# Mutating a minibinder against a putative metal-binding protein

The target was a putative metal-binding protein from Methanonatronarchaeaceae.

Target sequence: MREDLKKFEEAVEDVHEDFKRLSADEIVVSDWVRWKCKYGCKGYGKHFSCPPYAPTPTETRRLLKGYDKAYLFRFEDVETDSSYFKSGKETCYSPILDKEPNPEHLHHYFFEGVREVSEKMLRVERKAFLEGFYKAFSLHGLPCALCEECVIEELDPTDSVSERHCKNPSLMRPSMEGCGIDVFMTAENAGYDTAIFKSKEQEVVLYGLLLFD

Starting binder sequence: GLTDEQKEELFMTMGKIESEEQLRAFGEALQESGKLEDFLKVFQTSPFMSDKAEAVMDYLLPALEEEEAQ

This is the structural model for those sequences.
Amino acid sequence: MREDLKKFEEAVEDVHEDFKRLSADEIVVSDWVRWKCKYGCKGYGKHFSCPPYAPTPTETRRLLKGYDKAYLFRFEDVETDSSYFKSGKETCYSPILDKEPNPEHLHHYFFEGVREVSEKMLRVERKAFLEGFYKAFSLHGLPCALCEECVIEELDPTDSVSERHCKNPSLMRPSMEGCGIDVFMTAENAGYDTAIFKSKEQEVVLYGLLLFD
Amino acid sequence: GLTDEQKEELFMTMGKIESEEQLRAFGEALQESGKLEDFLKVFQTSPFMSDKAEAVMDYLLPALEEEEAQ
């Protein structure tokens, strides 16, 4: 076990070196988090990784009982991708303030950077499986970026919508906050310093979570 | 720091903002209560802000910078 864990961690470092170990007990799940999703996030109702489709906080707490180990990954210098803003004015304009949005904040929404994070998280999850951690499961810190447009946009609102409609069901993973995980508190429990965004020189910081035992 | 109930109330209140006057009142209340920095920390872990959340951040970040530049 100890030698197997060392071998696994070396393989993880080859994918992404900035991660912290924590126990599943240090992952903070809170009911308030989905209010942030509902009122503060573009992804609400638009991705299977997000509410209302993502696991509830109660379901997440139940899931976590099946694990004793986790790695929390931190991704700095995440690339922005202006193609994500193809319908741009609607995502960049604030009708409340009748003024142009600050472009520095709008660069927080990006597709290719989110895909890269998700791809790395799926790679570490696969490596864990190959090392014998067959229950390994990742949660990503972001709305899903597997498709440029989620199939949810094509579904009849009166239909029963579920993960079965996802075009990538084997690869889709729920977002940490969509599941009710308090990323801020969890990152601090892991030993990361979570600085507030104060200037345009500060890069967007994203997180990913790998559960394993 | 903020309690879970305070976080819920702040996001619910943010969701009700429909005017610049309401946004200003929200920001002033955060500054007067000393909760501005704590609330802004919650946004740093969610890069996919709604349009309303981005407007709130555009308003509040300069206020925090002025407080720290003291």

All structures and effects on binding described here were computed, and none was tested by experiment.

1. M14F/Q44S/A55D ranked about level with the starting design, which remained the template. In helix 3, the shorter S44 gave up glutamine's hydrogen bonds to the backbone of target A195 and I196 and bonded to that of F197. F14 lost methionine's contact with target Y39, while D55 traded target L97 for I96 and a hydrogen bond to S94. The pose shifted, and gains and losses may have cancelled.

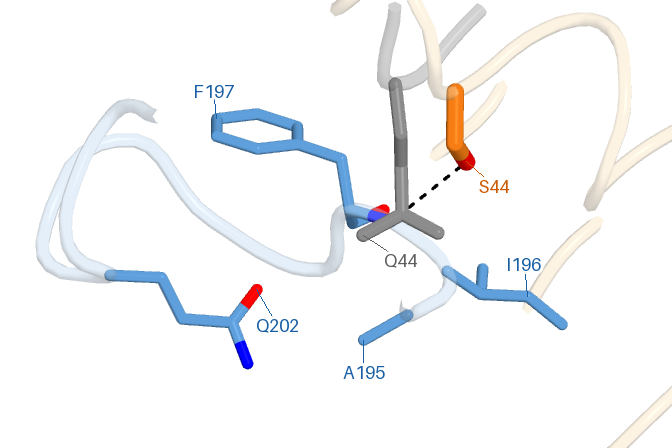
Q44S beside target A195, I196, F197 and Q202, with the old side chain in gray, the new one in orange and target residues in blue. Throughout, dashed lines are the polar contacts of just the one model drawn; only those that persist from model to model count as bonds in the text.

2. S19T/K41H/T45S/S50N came out ahead in the prediction and became the template. In helix 3, S45 kept threonine's hydrogen bond to target E177 and added one to K36, a plausible source of the gain. In the following loop, N50 preserved the bonds to the backbone of target Y39 and G40 and touched K42 in place of C41. H41 stayed against target I196 but left F184, and position 19 remained peripheral. No single mutation could be credited.

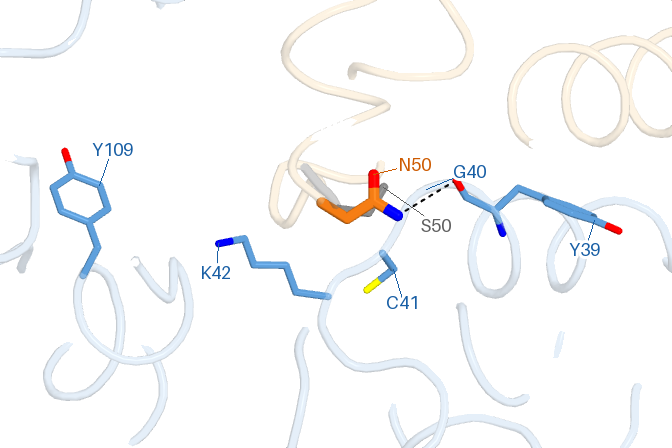
S50N with target Y39, G40, C41, K42 and Y109.

3. E37D/P47A/E68R was far less likely to bind, by the model, and could not be placed reliably on the target. In the template, loop residue P47 had rested against target L142 and V204, E37 had touched target I196, and E68 had formed a salt bridge with target K198. Alanine offers less nonpolar surface and rigidity than proline, and arginine would put a positive charge beside that lysine. Either change could have contributed.

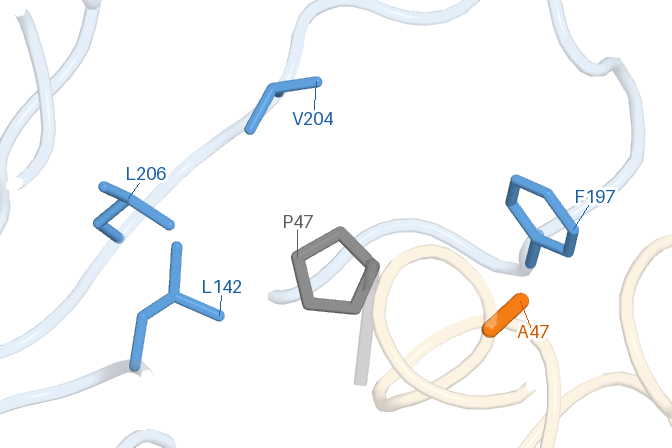
P47A laid onto the earlier design's pose, with target L142, F197, V204 and L206.

4. E8S/V42A/F43L ranked far better and was carried forward as the template. Despite being smaller, S8 in helix 1 still lay against target W32 and W35. In helix 3, A42 retained valine's contact with target W32 and its backbone hydrogen bond to K36, while L43 grazed K36, where phenylalanine had made no lasting contact. Elsewhere, binder P47 reached target L206 and binder Q44 lost some contacts. Smaller side chains may have let the helices settle more comfortably, but the contacts did not explain so large a gain.

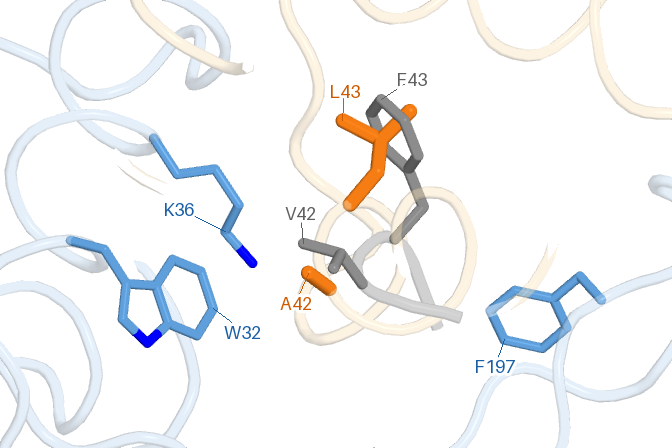
V42A and F43L with target W32, K36 and F197.

5. I17V/H41L/P47A/Y59W was far inferior by the score, with no dependable binding mode. By now the template's H41 lay against target F184 and I196 and hydrogen-bonded to E188 and T194, a polar role that a leucine side chain cannot fill. Binder I17 had touched target I96, and Y59 had only brushed target L97. P47A again accompanied a steep fall, suggesting, without proving, that proline mattered in the hydrophobic patch of target F110, L142, V204 and L206.

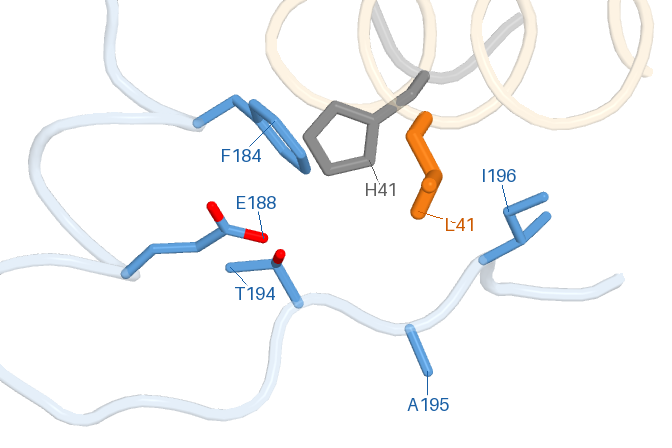
H41L with target F184, E188, T194, A195 and I196.

6. M12A/G15A/M49L ranked worse than the template. In helix 1, A12 kept methionine's contact with target W35 but lost Y39. The new methyl group of A15 met that tyrosine, while binder M14 lost touch with it. L49, like the methionine before it, only skimmed target G40 and K42. The rearrangement around target Y39 may have been unfavorable.

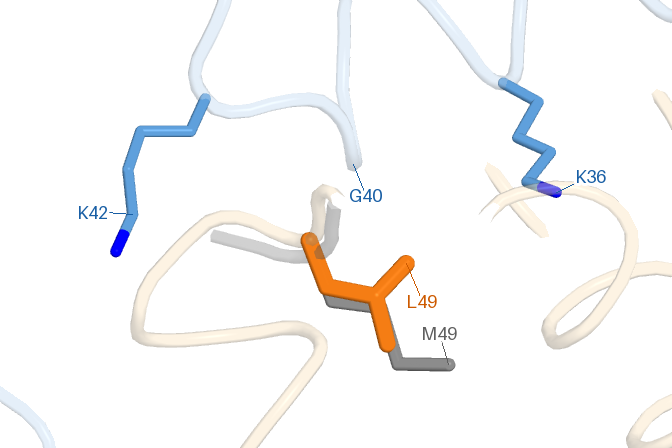
M49L with target K36, G40 and K42.

7. L23F/L43V/F48P/M57S came out far behind in the prediction, and its position on the target was uncertain. Loop residue F48 had nestled among target L106, H107, F110, V114, L142 and P143 and made a backbone hydrogen bond with K42. Proline lacks both the aromatic ring and a backbone NH, making it a likely culprit. However, the other mutations also altered residues at the interface: L23 beside target I96 and L97, M57 beside K200 and, marginally, L43 beside K36.

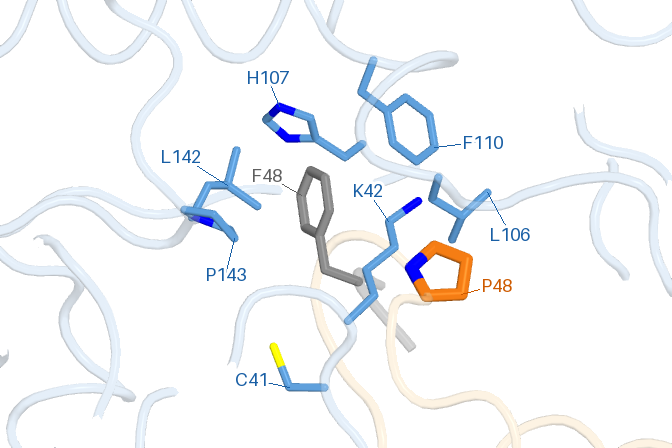
F48P laid onto the earlier design's pose, with target C41, K42, L106, H107, F110, L142 and P143.

8. E20W/L43D/L64R was predicted to be very harmful and yielded no trustworthy complex. The original residues had only brushed the target: E20 at I96 and L97, L43 at K36, and L64 at I196 and K198. Lost contacts therefore explained little. Replacing helical leucines with charged residues may instead have disturbed the binder's own fold.

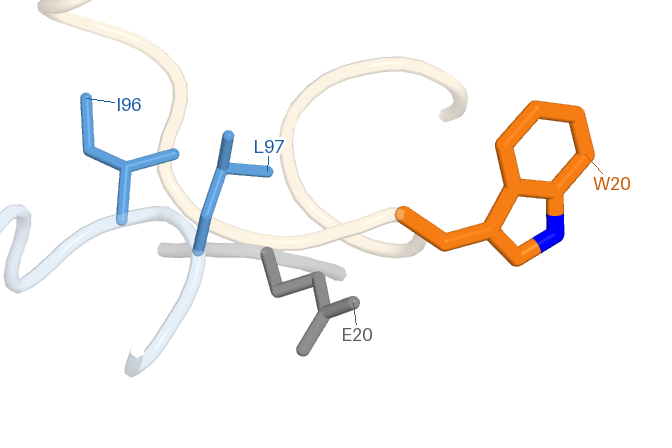
E20W laid onto the earlier design's pose, with target I96 and L97.

9. E37P/F48L/K52R was inferior to the template by the score. L48 still occupied the hydrophobic site, but lost phenylalanine's contacts with target H107 and V114 and its backbone bond with K42, which suggested a poorer fit. P37 largely withdrew from target I196 and may have strained helix 3. R52 left target I96 for a glancing contact with Y39.

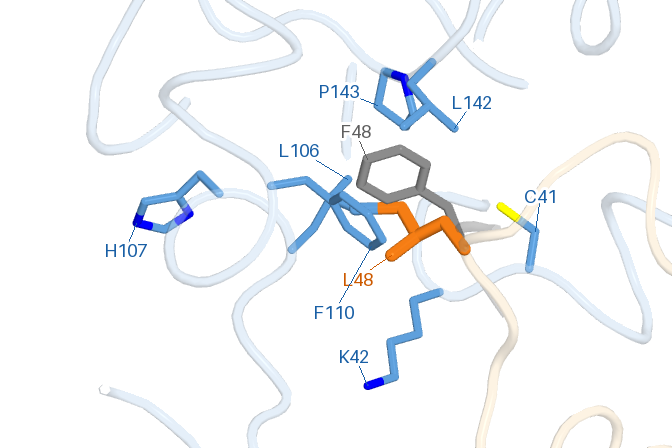
F48L with target C41, K42, L106, H107, F110, L142 and P143.

10. M12A/M49L/P62K was more likely to bind, by the model, and became the new template. This time A12 touched both target W35 and Y39, while L49 remained marginal. K62 had no lasting target contact, but elsewhere in helix 4, D58 reached target K200 and L64 reached K198. Removing a proline may have regularized that helix. Trial 6 had made the same M12A/M49L mutations on the same template, so the difference lay in adding P62K, omitting G15A, or both.

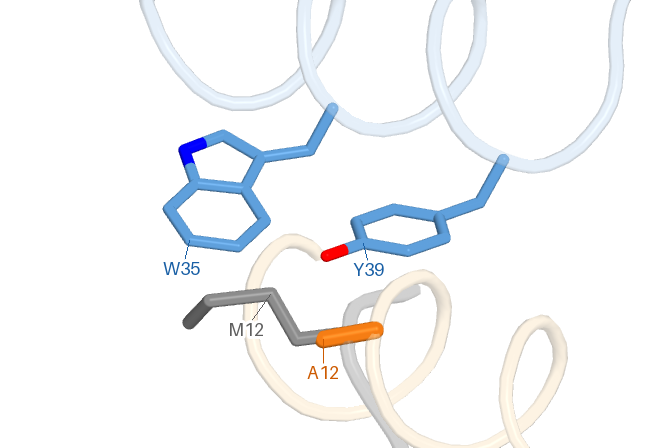
M12A with target W35 and Y39.

11. F11W/E37D/A55M ranked far worse. In helix 1, W11 kept phenylalanine's contacts with target W32 and K36 but exchanged W35 for G40. In helix 4, M55 met target I96 and L97, whereas alanine had touched Y93. D37 stayed against target I196. Binder L43 lost its backbone bond to target K36, and new polar contacts from binder D4 and K7 did not rescue the design. The bulkier side chains may have unsettled a close fit.

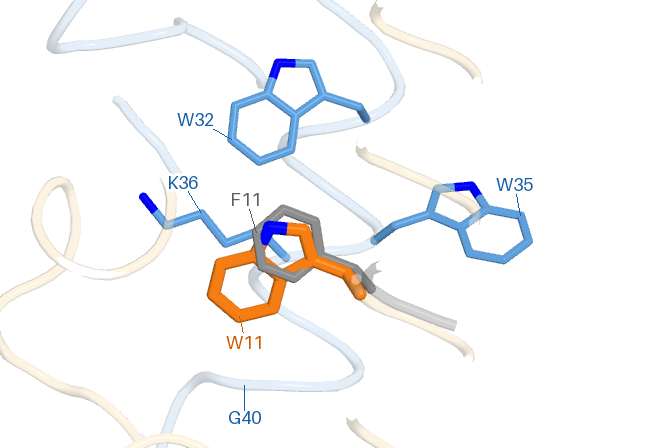
F11W with target W32, W35, K36 and G40.

12. S8N/I17L/K52I fell far behind in the prediction, leaving the binder's placement in doubt. Of the replaced residues, only S8 had consistently touched the target, at W35. Asparagine might have fitted poorly there, although the larger glutamate had been accommodated earlier. The contacts offered no clear explanation.

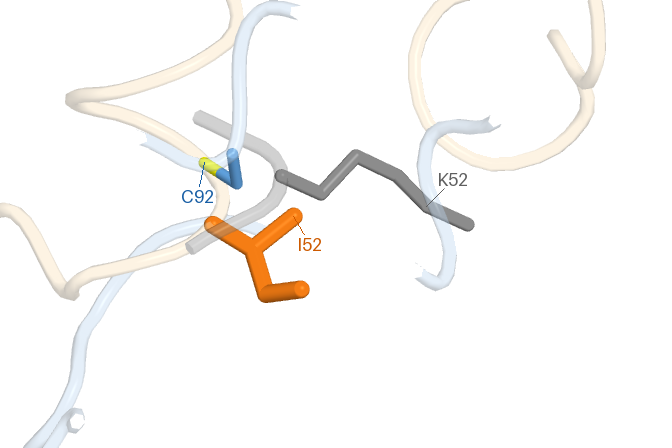
K52I laid onto the earlier design's pose, with target C92.

13. D4E/K7L/Q44K/N50G was much less likely to bind, by the model, and no reliable arrangement emerged. D4 and K7 had lain against target W32, and Q44 against target I196 and F197, with a hydrogen bond to the latter's backbone. N50 had bonded to the backbone of target Y39 and G40. Glycine would remove the side chain there and probably loosen the loop, although its effect was not isolated.

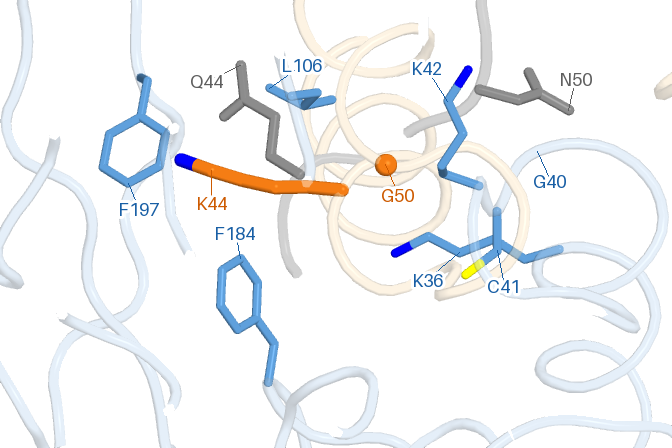
N50G and Q44K laid onto the earlier design's pose, with target K36, G40, C41, K42, L106, F184 and F197.

14. L40I/N50L/A53L was predicted to be severely harmful, again without a credible docked structure. Binder L40 had rested on target I196, and A53 had sat against target G40, where leucine might not fit. Like glycine, L50 could offer no side-chain hydrogen bond. Both results were consistent with a preference for a small polar residue, such as serine or asparagine, at binder position 50.

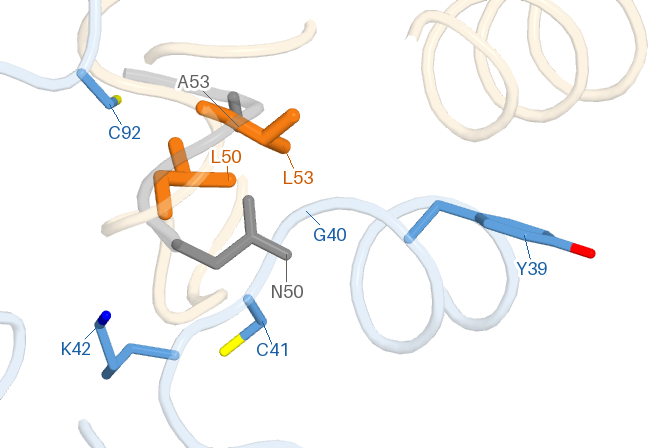
N50L and A53L laid onto the earlier design's pose, with target Y39, G40, C41, K42 and C92.

15. E18P/H41M/D51F/K62R was far inferior by the score and could not be positioned with any certainty. D51F removed the charge that had formed a salt bridge with target K42. H41M removed the ring that had hydrogen-bonded to target T194, echoing the nonpolar replacement in trial 5. Binder E18 and K62 had made no lasting target contact, so the polar losses were the more evident suspects.

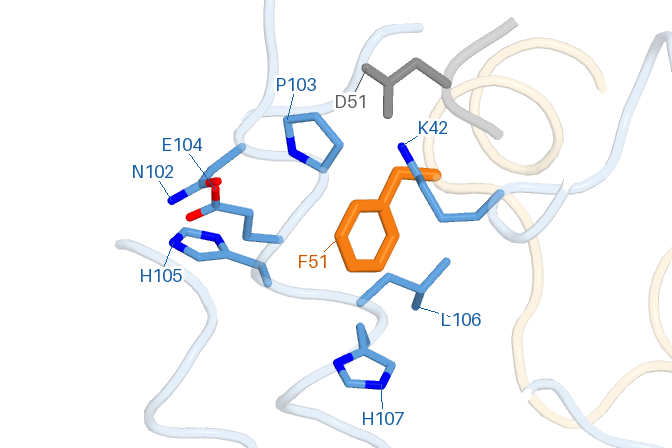
D51F laid onto the earlier design's pose, with target K42, N102, P103, E104, H105, L106 and H107.

The best design was that of trial 10, which combined E8S/M12A/S19T/K41H/V42A/F43L/T45S/M49L/S50N/P62K. It ranked far better than the start, and its interface was predicted with confidence.

Final binder sequence: GLTDEQKSELFATMGKIETEEQLRAFGEALQESGKLEDFLHALQSSPFLNDKAEAVMDYLLKALEEEEAQ

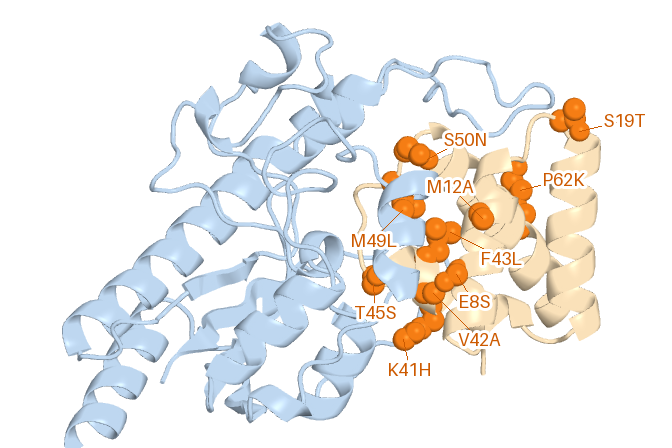
The final complex, with the target in pale blue, the binder in pale orange and side chains that differ from the start as orange spheres.

Although mutations were always tested in groups, the predictions favored a recognizable pattern. The binder's loop supplied the rigid P47 against target F110, V204 and L206, and the aromatic F48 against target L106, H107, F110 and P143. In helix 1, F11 and the small S8 and A12 covered target W32, W35 and Y39. Polar side chains were favored at binder H41, beside target T194; at S45, between target K36 and E177; and at N50, along the backbone of target Y39 and G40. The binder's acidic D51, D58 and E68 paired with target K42, K200 and K198, respectively.

The predictions disfavored designs that replaced P47 or F48, put nonpolar residues at binder positions 41, 50 or 51, added bulk at 11 or 53, or introduced charge at 43 and 64. For this target, they favored compact helices presenting a hydrophobic loop, flanked by hydrogen-bonding side chains and by acidic residues facing the target's lysines.